# Mutating a nanobody against a Veillonellaceae bis(5'-nucleosyl)-tetraphosphatase

An arginine in a short loop between helices marks this site on the symmetrical bis(5'-nucleosyl)-tetraphosphatase from Veillonellaceae. Around it lie glutamates, tyrosines and a histidine. The binder is a 118-residue nanobody, and all structures and changes in binding described here come from computation, not experiment.

Target sequence, possibly one domain of the enzyme: MCTQEINERIRQELQQSLSPRRYRHTLGVASAARRLALANGAAADKAETAGLLHDAAKELPLPDMQRLAVQEYGRTLPETIFRTASLLHGYAATTIARERYQIDDDDILKAIAHHTTGAAAMGLLEKIVFMADYIEENRDFEGVETLREITARSLDEGVLAGYDMTILHLLEQHKTIYAGTVTNRNAHLLQMRSQGGRD

Starting nanobody: QVQLVESGGGLVQPGGSLRLSCVASGFTVSEAGMNWFRQAPGKEREFVAGVYEDNDRTYYADSVKGRFTVSRDDAKNTVYLQMNSLKPEDTGVYYCKRVDYETLLSLWGQGTQVTVSS

In silico complex, binder last:
């Protein structure tokens, strides 16, 4: 079965399992991820697959997300991730990707797992899906057009801006910040500085 | 070479005890999360017990709580599963697994057979 056939099956099944609003967002992320992959020299079909699956577990109750995550990861995720649906759903979705769709590609699975939290050393596909989730066509939050413009100029600058936007939003709402988000943001900033350094 | 080698399985009567060992090579057991899974005939692998990489926190599947204890010996680079009050439903192949949620790299041991039968 070719990637196009797998993606069509995924779309049809998600339409039945996700709310219409979540499904529309999911299609938007898959489309944005494909466009970012083309612009940045990554595998567009893989980016689309990761985008389609990134929220596959999003609307499950937390105990169901936890059951899925334990199947793949046992009890190794940080307690903050394991107990927080908004942080856990990406990891839970990797179990769905692997078991239901036989996705074994590490780049796709990492992009799904880390699409909310980021990771310390994100690969190209991870960065793409991370940003696609922020900038897909159905997003209309204040600042989204600025983020789209930054990302179009530089994926790495977009990723930094995405981290910063999330941290600022959480501070404004007096919400808990997952410490790993801050660590991942700093790792990304340092990576950018080392690559852009002039000697 | 990174490896996990399980041992200590065998045939035991209901109510008996076994201690499984998982010896790691090529990395230190405190570097990653270490978990025990098991697979009964005709069933999928299921989580049994785990220990966190950065401390001694442990977790157990409901079916084994109070009967099984997981522990880690950093000096011997070994993870143990002490299994007490064994039941026929505990029969299966027990696997040690290293999991890294950051890289998604996982490593399975070869497994050790546990048979609980009268």
């Amino acid at each position: 079965m070719c990637t196009q056939e797998i993606n069509e099956r995924i779309r049809q099944e998600l339409q039945q399992s996700l709310s219409p609003r979540r499904y529309r967002h999911t299609l938007g992320v898959a489309s944005a991820a494909r466009r970012l992959a083309l612009a940045n020299g990554a595998a567009a079909d893989k980016a689309e697959t990761a985008g389609l699956l990134h929220d596959a577990a999003k609307e499950l109750p937390l105990p169901d997300m936890q059951r899925l995550a334990v199947q793949e990861y046992g009890r190794t995720l940080p307690e903050t991730i394991f107990r927080t649906a908004s942080l856990l759903h990406g990891y839970a979705a990797t179990t769905i990707a692997r078991e239901r769709y036989q996705i074994d590609d590490d780049d796709i699975l990492k992009a799904i797992a880390h699409h909310t939290t980021g990771a310390a050393a994100m690969g190209l596909l991870e960065k793409i899906v991370f940003m696609a989730d922020y900038i897909e066509e159905n997003r209309d939050f204040e600042g989204v057009e600025t983020l789209r413009e930054i990302t179009a100029r530089s994926l790495d600058e977009g990723v930094l801006a995405g981290y910063d936007m999330t941290i600022l939003h959480l501070l404004e709402q007096h919400k808990t910040i997952y410490a790993g988000t801050v660590t991942n943001r700093n790792a990304h900033l340092l990576q950018m500085r080392s690559q852009g350094g002039r000697d | 070479q990174v490896q996990l080698v399980e041992s200590g399985g065998g045939l035991v009567q209901p109510g008996g005890s076994l201690r499984l060992s998982c010896v790691a090579s090529g990395f230190t057991v405190s570097e990653a999360g270490m978990n025990w899974f098991r697979q009964a005939p005709g069933k999928e692998r299921e989580f049994v017990a785990g220990v966190y990489e950065d401390n001694d926190r442990t977790y157990y599947a409901d079916s084994v709580k109070g009967r099984f204890t997981v522990s880690r010996d950093d000096a011997k680079n070994t993870v143990y599963l002490q299994m007490n009050s064994l039941k026929p439903e505990d029969t299966g192949v027990y696997y040690c697994k290293r999991v890294d949620y950051e890289t998604l790299l996982s490593l399975w041991g070869q497994g050790t057979q546990v048979t609980v039968s009268s």

Numbering is sequential along each chain, with no antibody scheme applied. Initially, the nanobody's CDR1 and CDR2 meet the target loop around that arginine, R75, while framework residues F37 and F47 rest against target G74. CDR3 reaches toward target Y73 and H114. Each candidate is made from, and compared with, the best design so far, called the template.

## Y52K/E102Q

Y52 in CDR2 lies against target R75 and L77 and hydrogen-bonds to the L77 backbone, while E102 in CDR3 makes a backbone hydrogen bond with target H114. With both mutations, predicted affinity increases greatly, and this candidate becomes the template.

K52 keeps the bond to L77 and adds a salt bridge to target E79, whereas Q102 only grazes target H114 and A119. Elsewhere, binder Y59 settles against E79 and binder K97 forms a salt bridge with target E72. Better charge matching with these glutamates is a plausible reason, though neither mutation can be credited separately.

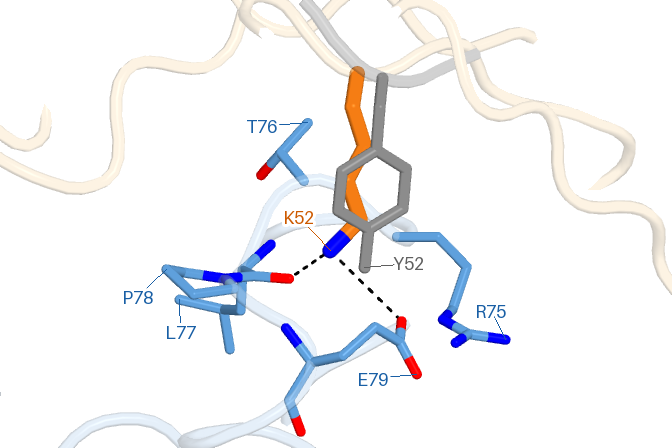
Y52K beside target R75, L77 and E79, with the old side chain gray, the new one orange and target residues blue. These views use one predicted model apiece and draw its polar contacts as dashes; some don't hold up in repeat predictions, and the text doesn't count them.

## N35D/T103V

N35 in CDR1 hydrogen-bonds to the backbone of target R75, and T103 in CDR3 just brushes target K110. Predicted affinity decreases sharply, and no reliable binding pose emerges. Aspartate lacks asparagine's hydrogen-bond donor, which could matter against a backbone, but the valine may also contribute.

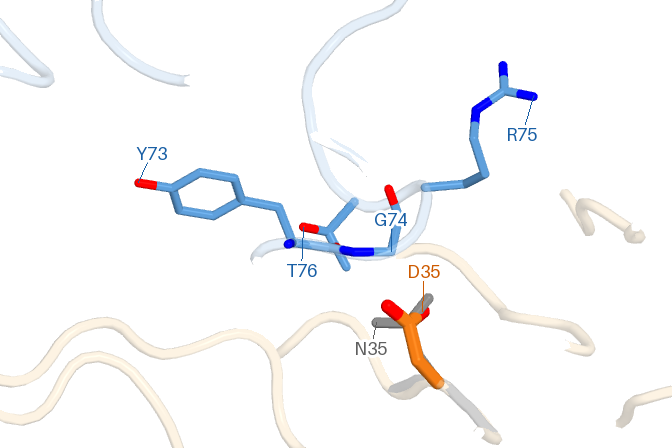
N35D overlaid on the template's pose, near target Y73 through T76.

## Y101N

The ring of Y101 in CDR3 sits against target L77, P78 and Y91, and its backbone bonds to target H114. Asparagine brings a large decrease in predicted affinity, leaving the complex without a trustworthy model. A small polar side chain probably cannot replace the broad face that tyrosine offers this mostly hydrophobic patch.

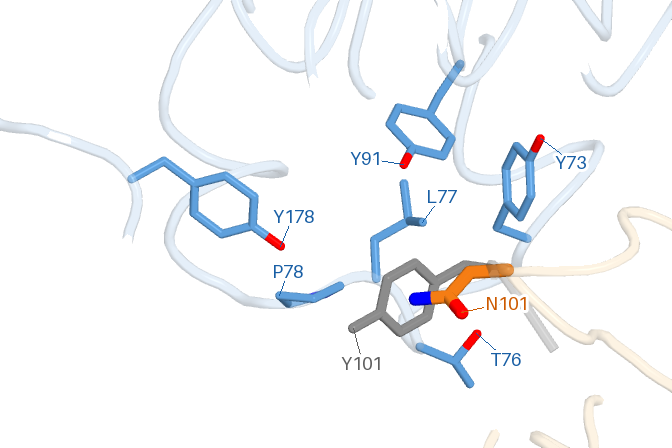
Y101N among target L77, P78 and Y91.

## K52L/V99Y

K52 links CDR2 to target E79 and the L77 backbone, and V99 in CDR3 touches target Y73. For this pair, predicted affinity decreases steeply and the pose is uncertain. Leucine can form neither of lysine's polar bonds, and tyrosine may crowd the space valine occupies. Either could be responsible.

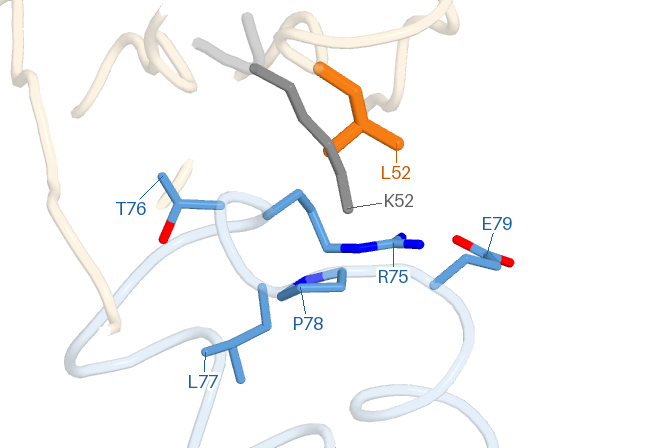
K52L next to target R75, L77 and E79.

## Y59H

Y59 in CDR2 leans on target R75 and E79 and hydrogen-bonds to the latter. Predicted affinity is essentially unchanged, so the template keeps its tyrosine.

H59 still lies against R75 and hydrogen-bonds to both R75 and E79. Elsewhere, binder F37 gains contact with target G74, and K97 loses its salt bridge. Histidine seems to substitute because it too combines a flat ring with a polar group.

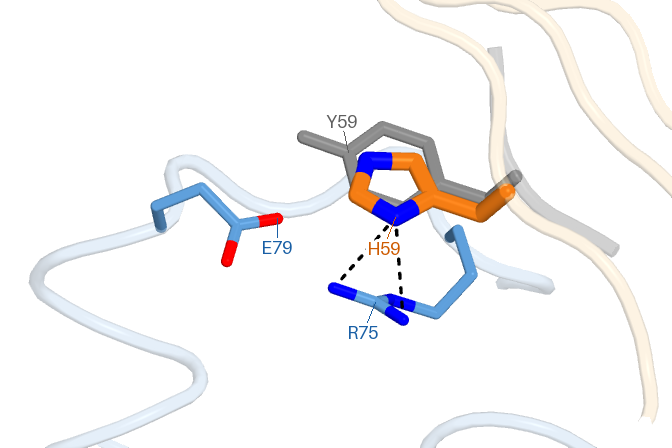
Y59H with target R75 and E79.

## N35H/Y59W

Both positions face target R75, with N35 bonding to its backbone and Y59 resting against it and E79. The result is a large decrease in predicted affinity, with no dependable pose. Each replacement is bulkier than the original, so crowding along the loop is possible, but its source cannot be assigned.

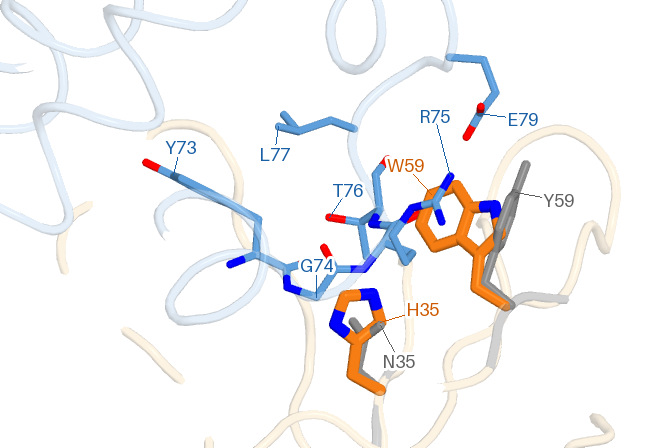
N35H/Y59W placed on the template's pose, around target R75, T76 and E79.

## Q102S

Q102 in CDR3 makes only glancing contact with target H114 and A119. With serine, predicted affinity decreases drastically, and the nanobody cannot be placed with confidence. Such light contacts do not explain the loss. An effect on the shape of CDR3, right beside binder Y101, is one guess.

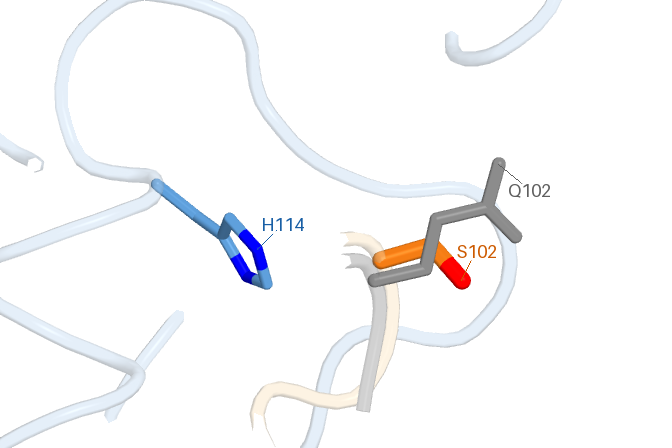
Q102S near target H114.

## L104G

L104 in CDR3 nestles against target Y73, L109, K110, A113 and H114. Predicted affinity increases, and the glycine is carried into the template.

G104 hardly reaches K110 and gives up the other contacts. Meanwhile, binder Y101 trades target Y91 for Y73, F37 meets G74, and K97 loses its salt bridge. Glycine's flexibility may let CDR3 settle differently, although the contacts alone do not account for the gain.

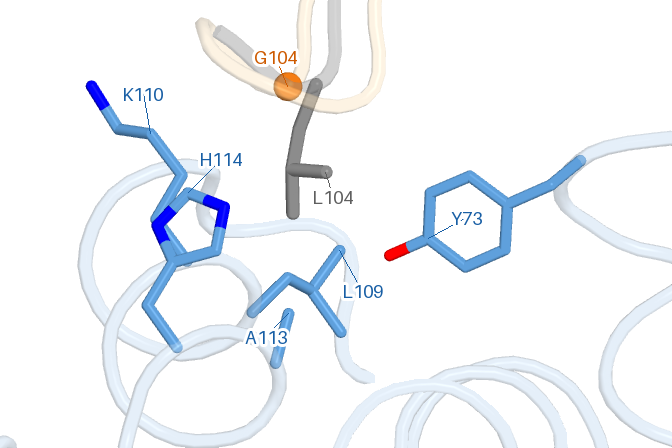
L104G facing target Y73, L109, K110, A113 and H114.

## Y59I/V99L

Y59 contacts target R75 and E79, while V99 sits against target Y73. Together these mutations cause a steep decrease in predicted affinity, and no convincing pose remains. Isoleucine has neither a ring nor a polar group, and leucine reaches farther than valine, so lost bonding and crowding are both possible causes.

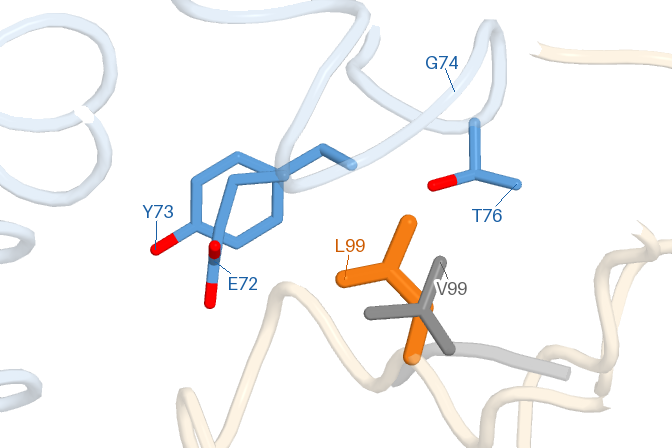
V99L beside target E72, Y73, G74 and T76.

## N35S/Y101I

In the current template, N35 hydrogen-bonds to target T76 as well as the R75 backbone. Y101 covers target Y73, L77 and P78 and retains its backbone bond to H114. Predicted affinity decreases heavily, with the binding mode unresolved. Serine may be too short to bridge the loop, and branched isoleucine may fit poorly where a flat ring lay.

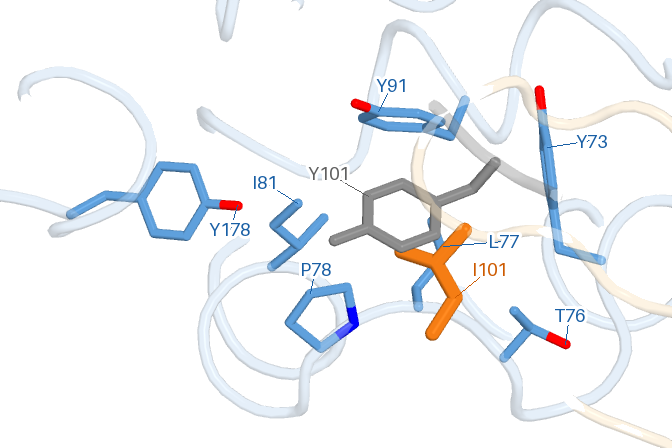
Y101I superimposed on the template's pose, among target Y73, L77, P78 and Y91.

## K97R

K97, at the base of CDR3, hydrogen-bonds to the backbone of target E72. Arginine gives a large decrease in predicted affinity and no credible pose. Since the positive charge is preserved, shape is the likelier problem: the broad guanidinium group may not fit where lysine's compact amine does.

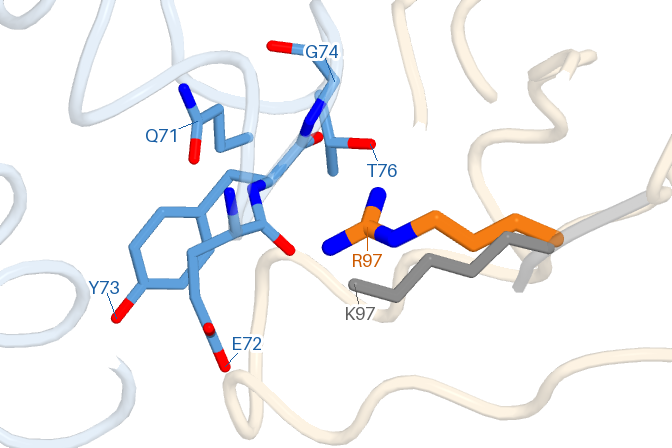
K97R set into the template's pose, near target E72, Y73 and G74.

## Y59L/Y101A

These mutations replace the binder tyrosine on target R75 and E79 and the one on target Y73, L77 and P78. Predicted affinity decreases sharply, and the model settles on no clear pose. Alanine presumably leaves the hydrophobic patch uncovered, while leucine cannot bond to E79. How the loss divides between them is unknown.

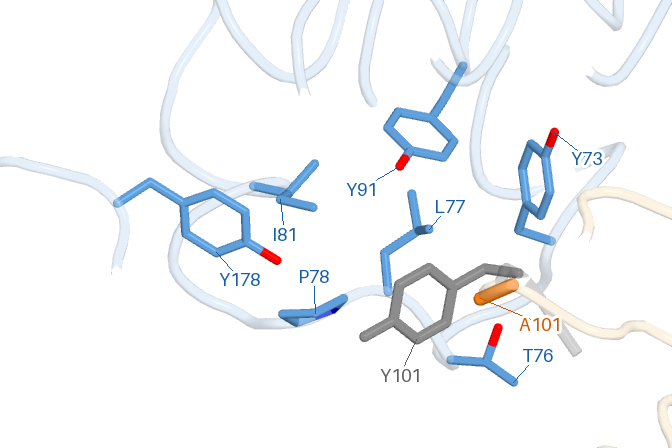
Y101A opposite target Y73, L77, P78 and Y91.

## K52N/G104F

K52 bonds to target E79 and the L77 backbone, whereas G104 scarcely touches target K110. There is little change in predicted affinity, and the template stays.

N52 lacks the salt bridge but hydrogen-bonds to the backbones of both R75 and L77. F104 spreads over target E72, Y73, D106, L109 and K110, and binder Y101 regains target Y91. The mutations could each be neutral or could offset one another. In this combination, at least, position 52 needs no charge and position 104 has room for a ring.

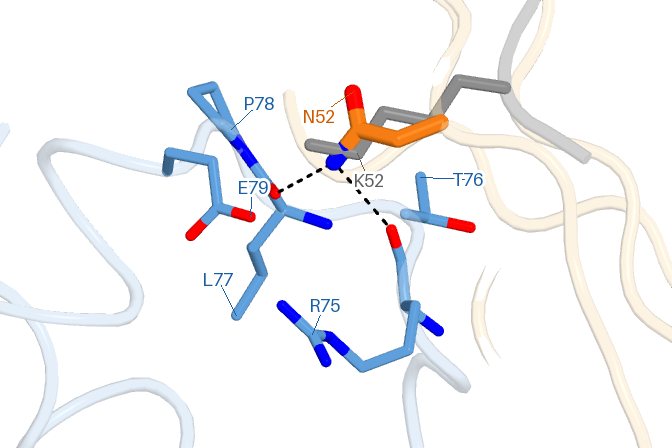
K52N along target R75, L77 and E79.

## K52Y/Y101L

Position 52, now bonded to target L77 and E79, returns to its original tyrosine, while leucine replaces the ring on target Y73, L77 and P78. A large decrease in predicted affinity follows, without a well-defined pose. The starting design has a pose with Y52, which casts suspicion on the leucine, but losing the salt bridge may also count.

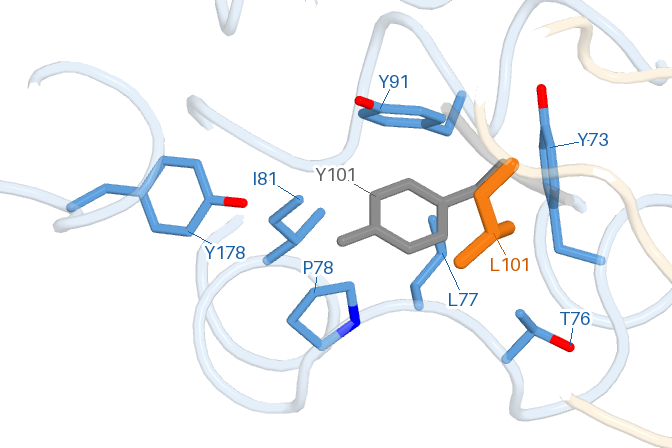
Y101L mapped onto the template's pose, near target Y73, L77, P78 and Y91.

## Y59S

This mutation removes the CDR2 ring that rests on target R75 and bonds to E79. Predicted affinity decreases, though less severely than with the paired mutations at this position.

S59 still touches R75 but no longer reaches E79, and binder N35 loses its bond to target T76. Set beside histidine, serine suggests that polarity helps only if the side chain is long enough to reach the glutamate.

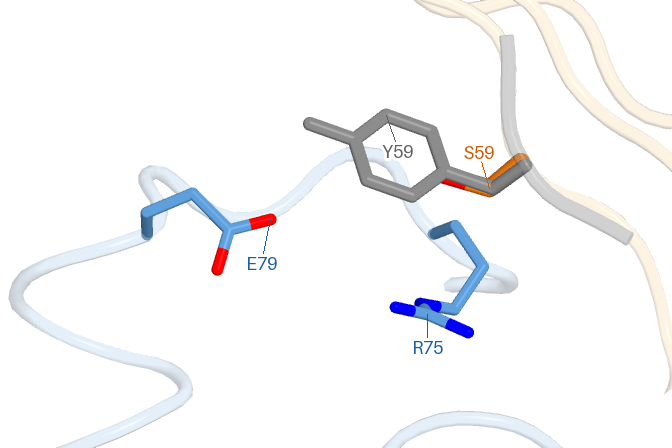
Y59S facing target R75 and E79.

## N35D

Here aspartate alone replaces the CDR1 asparagine that bonds to target T76 and the R75 backbone. Predicted affinity decreases greatly, and no reliable pose is found, so the loss does not require T103V. Because the two side chains are nearly the same size, the likely cause is a missing donor or a negative charge pressed against the loop.

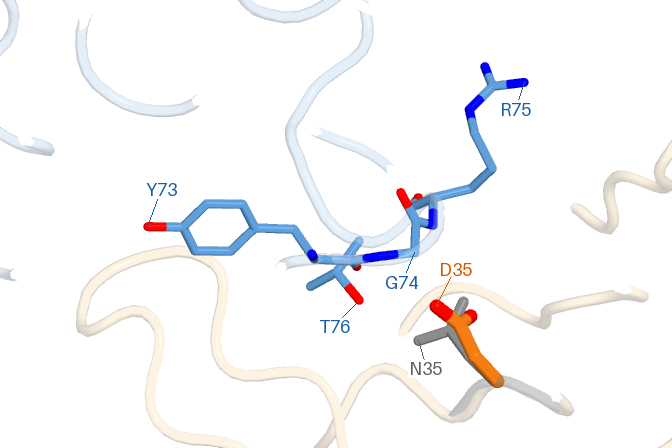
N35D overlaid on the template's pose, beside target G74, R75 and T76.

## E31S/T103N

E31 in CDR1 has no lasting contact with the target, and T103 in CDR3 only skims target K110. With this pair, predicted affinity increases, and both mutations join the template.

S31 remains off the interface and N103 still just brushes K110, but binder Y101 recovers its contact with target Y91. An indirect effect through charge or loop shape is plausible, with no way to tell which mutation supplies it.

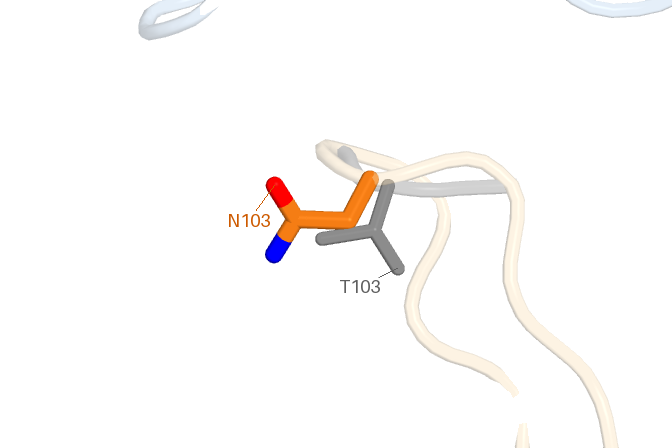
T103N, with no target residue close enough to be drawn.

## N35I

Isoleucine replaces the CDR1 amide that bonds to target T76 and the R75 backbone. The decrease in predicted affinity is large, and the template is retained.

I35 rests against target Y73 and T76 but forms neither hydrogen bond. Although K97 regains its salt bridge, binder F37 loses target G74, and the bonds from K52 to L77 and from Y59 to E79 disappear. This suggests that asparagine helps align the whole loop against the nanobody.

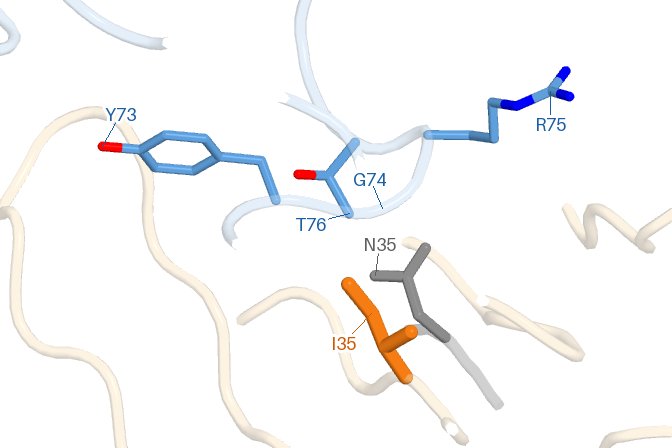
N35I against target Y73 through T76.

## What the predictions favor

The best design overall carries E31S/Y52K/E102Q/T103N/L104G. Its interface is modelled with confidence, and its predicted affinity is far above that of the starting nanobody.

Final nanobody: QVQLVESGGGLVQPGGSLRLSCVASGFTVSSAGMNWFRQAPGKEREFVAGVKEDNDRTYYADSVKGRFTVSRDDAKNTVYLQMNSLKPEDTGVYYCKRVDYQNGLSLWGQGTQVTVSS

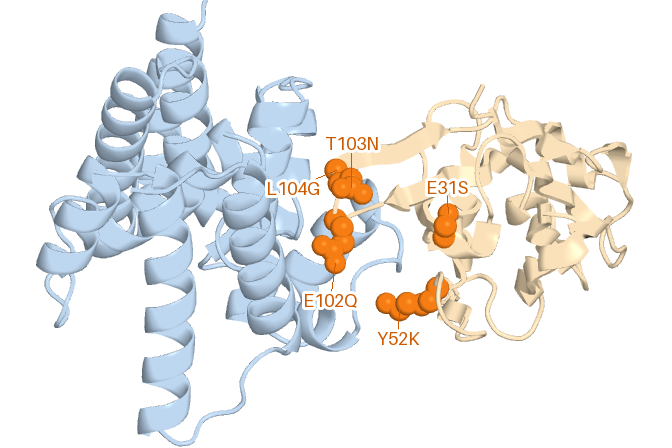
The final complex, with the target pale blue, the nanobody pale orange and the side chains that differ from the start as orange spheres.

The predictions favor a binder that meets the target's E72 to E79 stretch with well-placed hydrogen bonds, several of them to backbone. That means a neutral amide at binder position 35 and lysine at 97. Position 52 suits a donor for the L77 backbone, with lysine also pairing with E79 and asparagine tolerated alongside F104. Position 59 favors a polar ring, tyrosine or histidine, that lies on R75 and reaches E79.

The main hydrophobic contacts come from binder Y101 on target Y73, L77, P78 and Y91, supported by V99 and the framework pair F37 and F47. Every candidate replacing Y101 or V99 fares much worse, although V99 is never changed alone. Glutamine is favored over serine at 102 for unclear reasons, and glycine over leucine at 104, so more contact need not mean higher predicted affinity.

The changes to avoid are an acidic or aliphatic side chain at 35, arginine at 97, serine at 59 or 102, and loss of the ring at 101.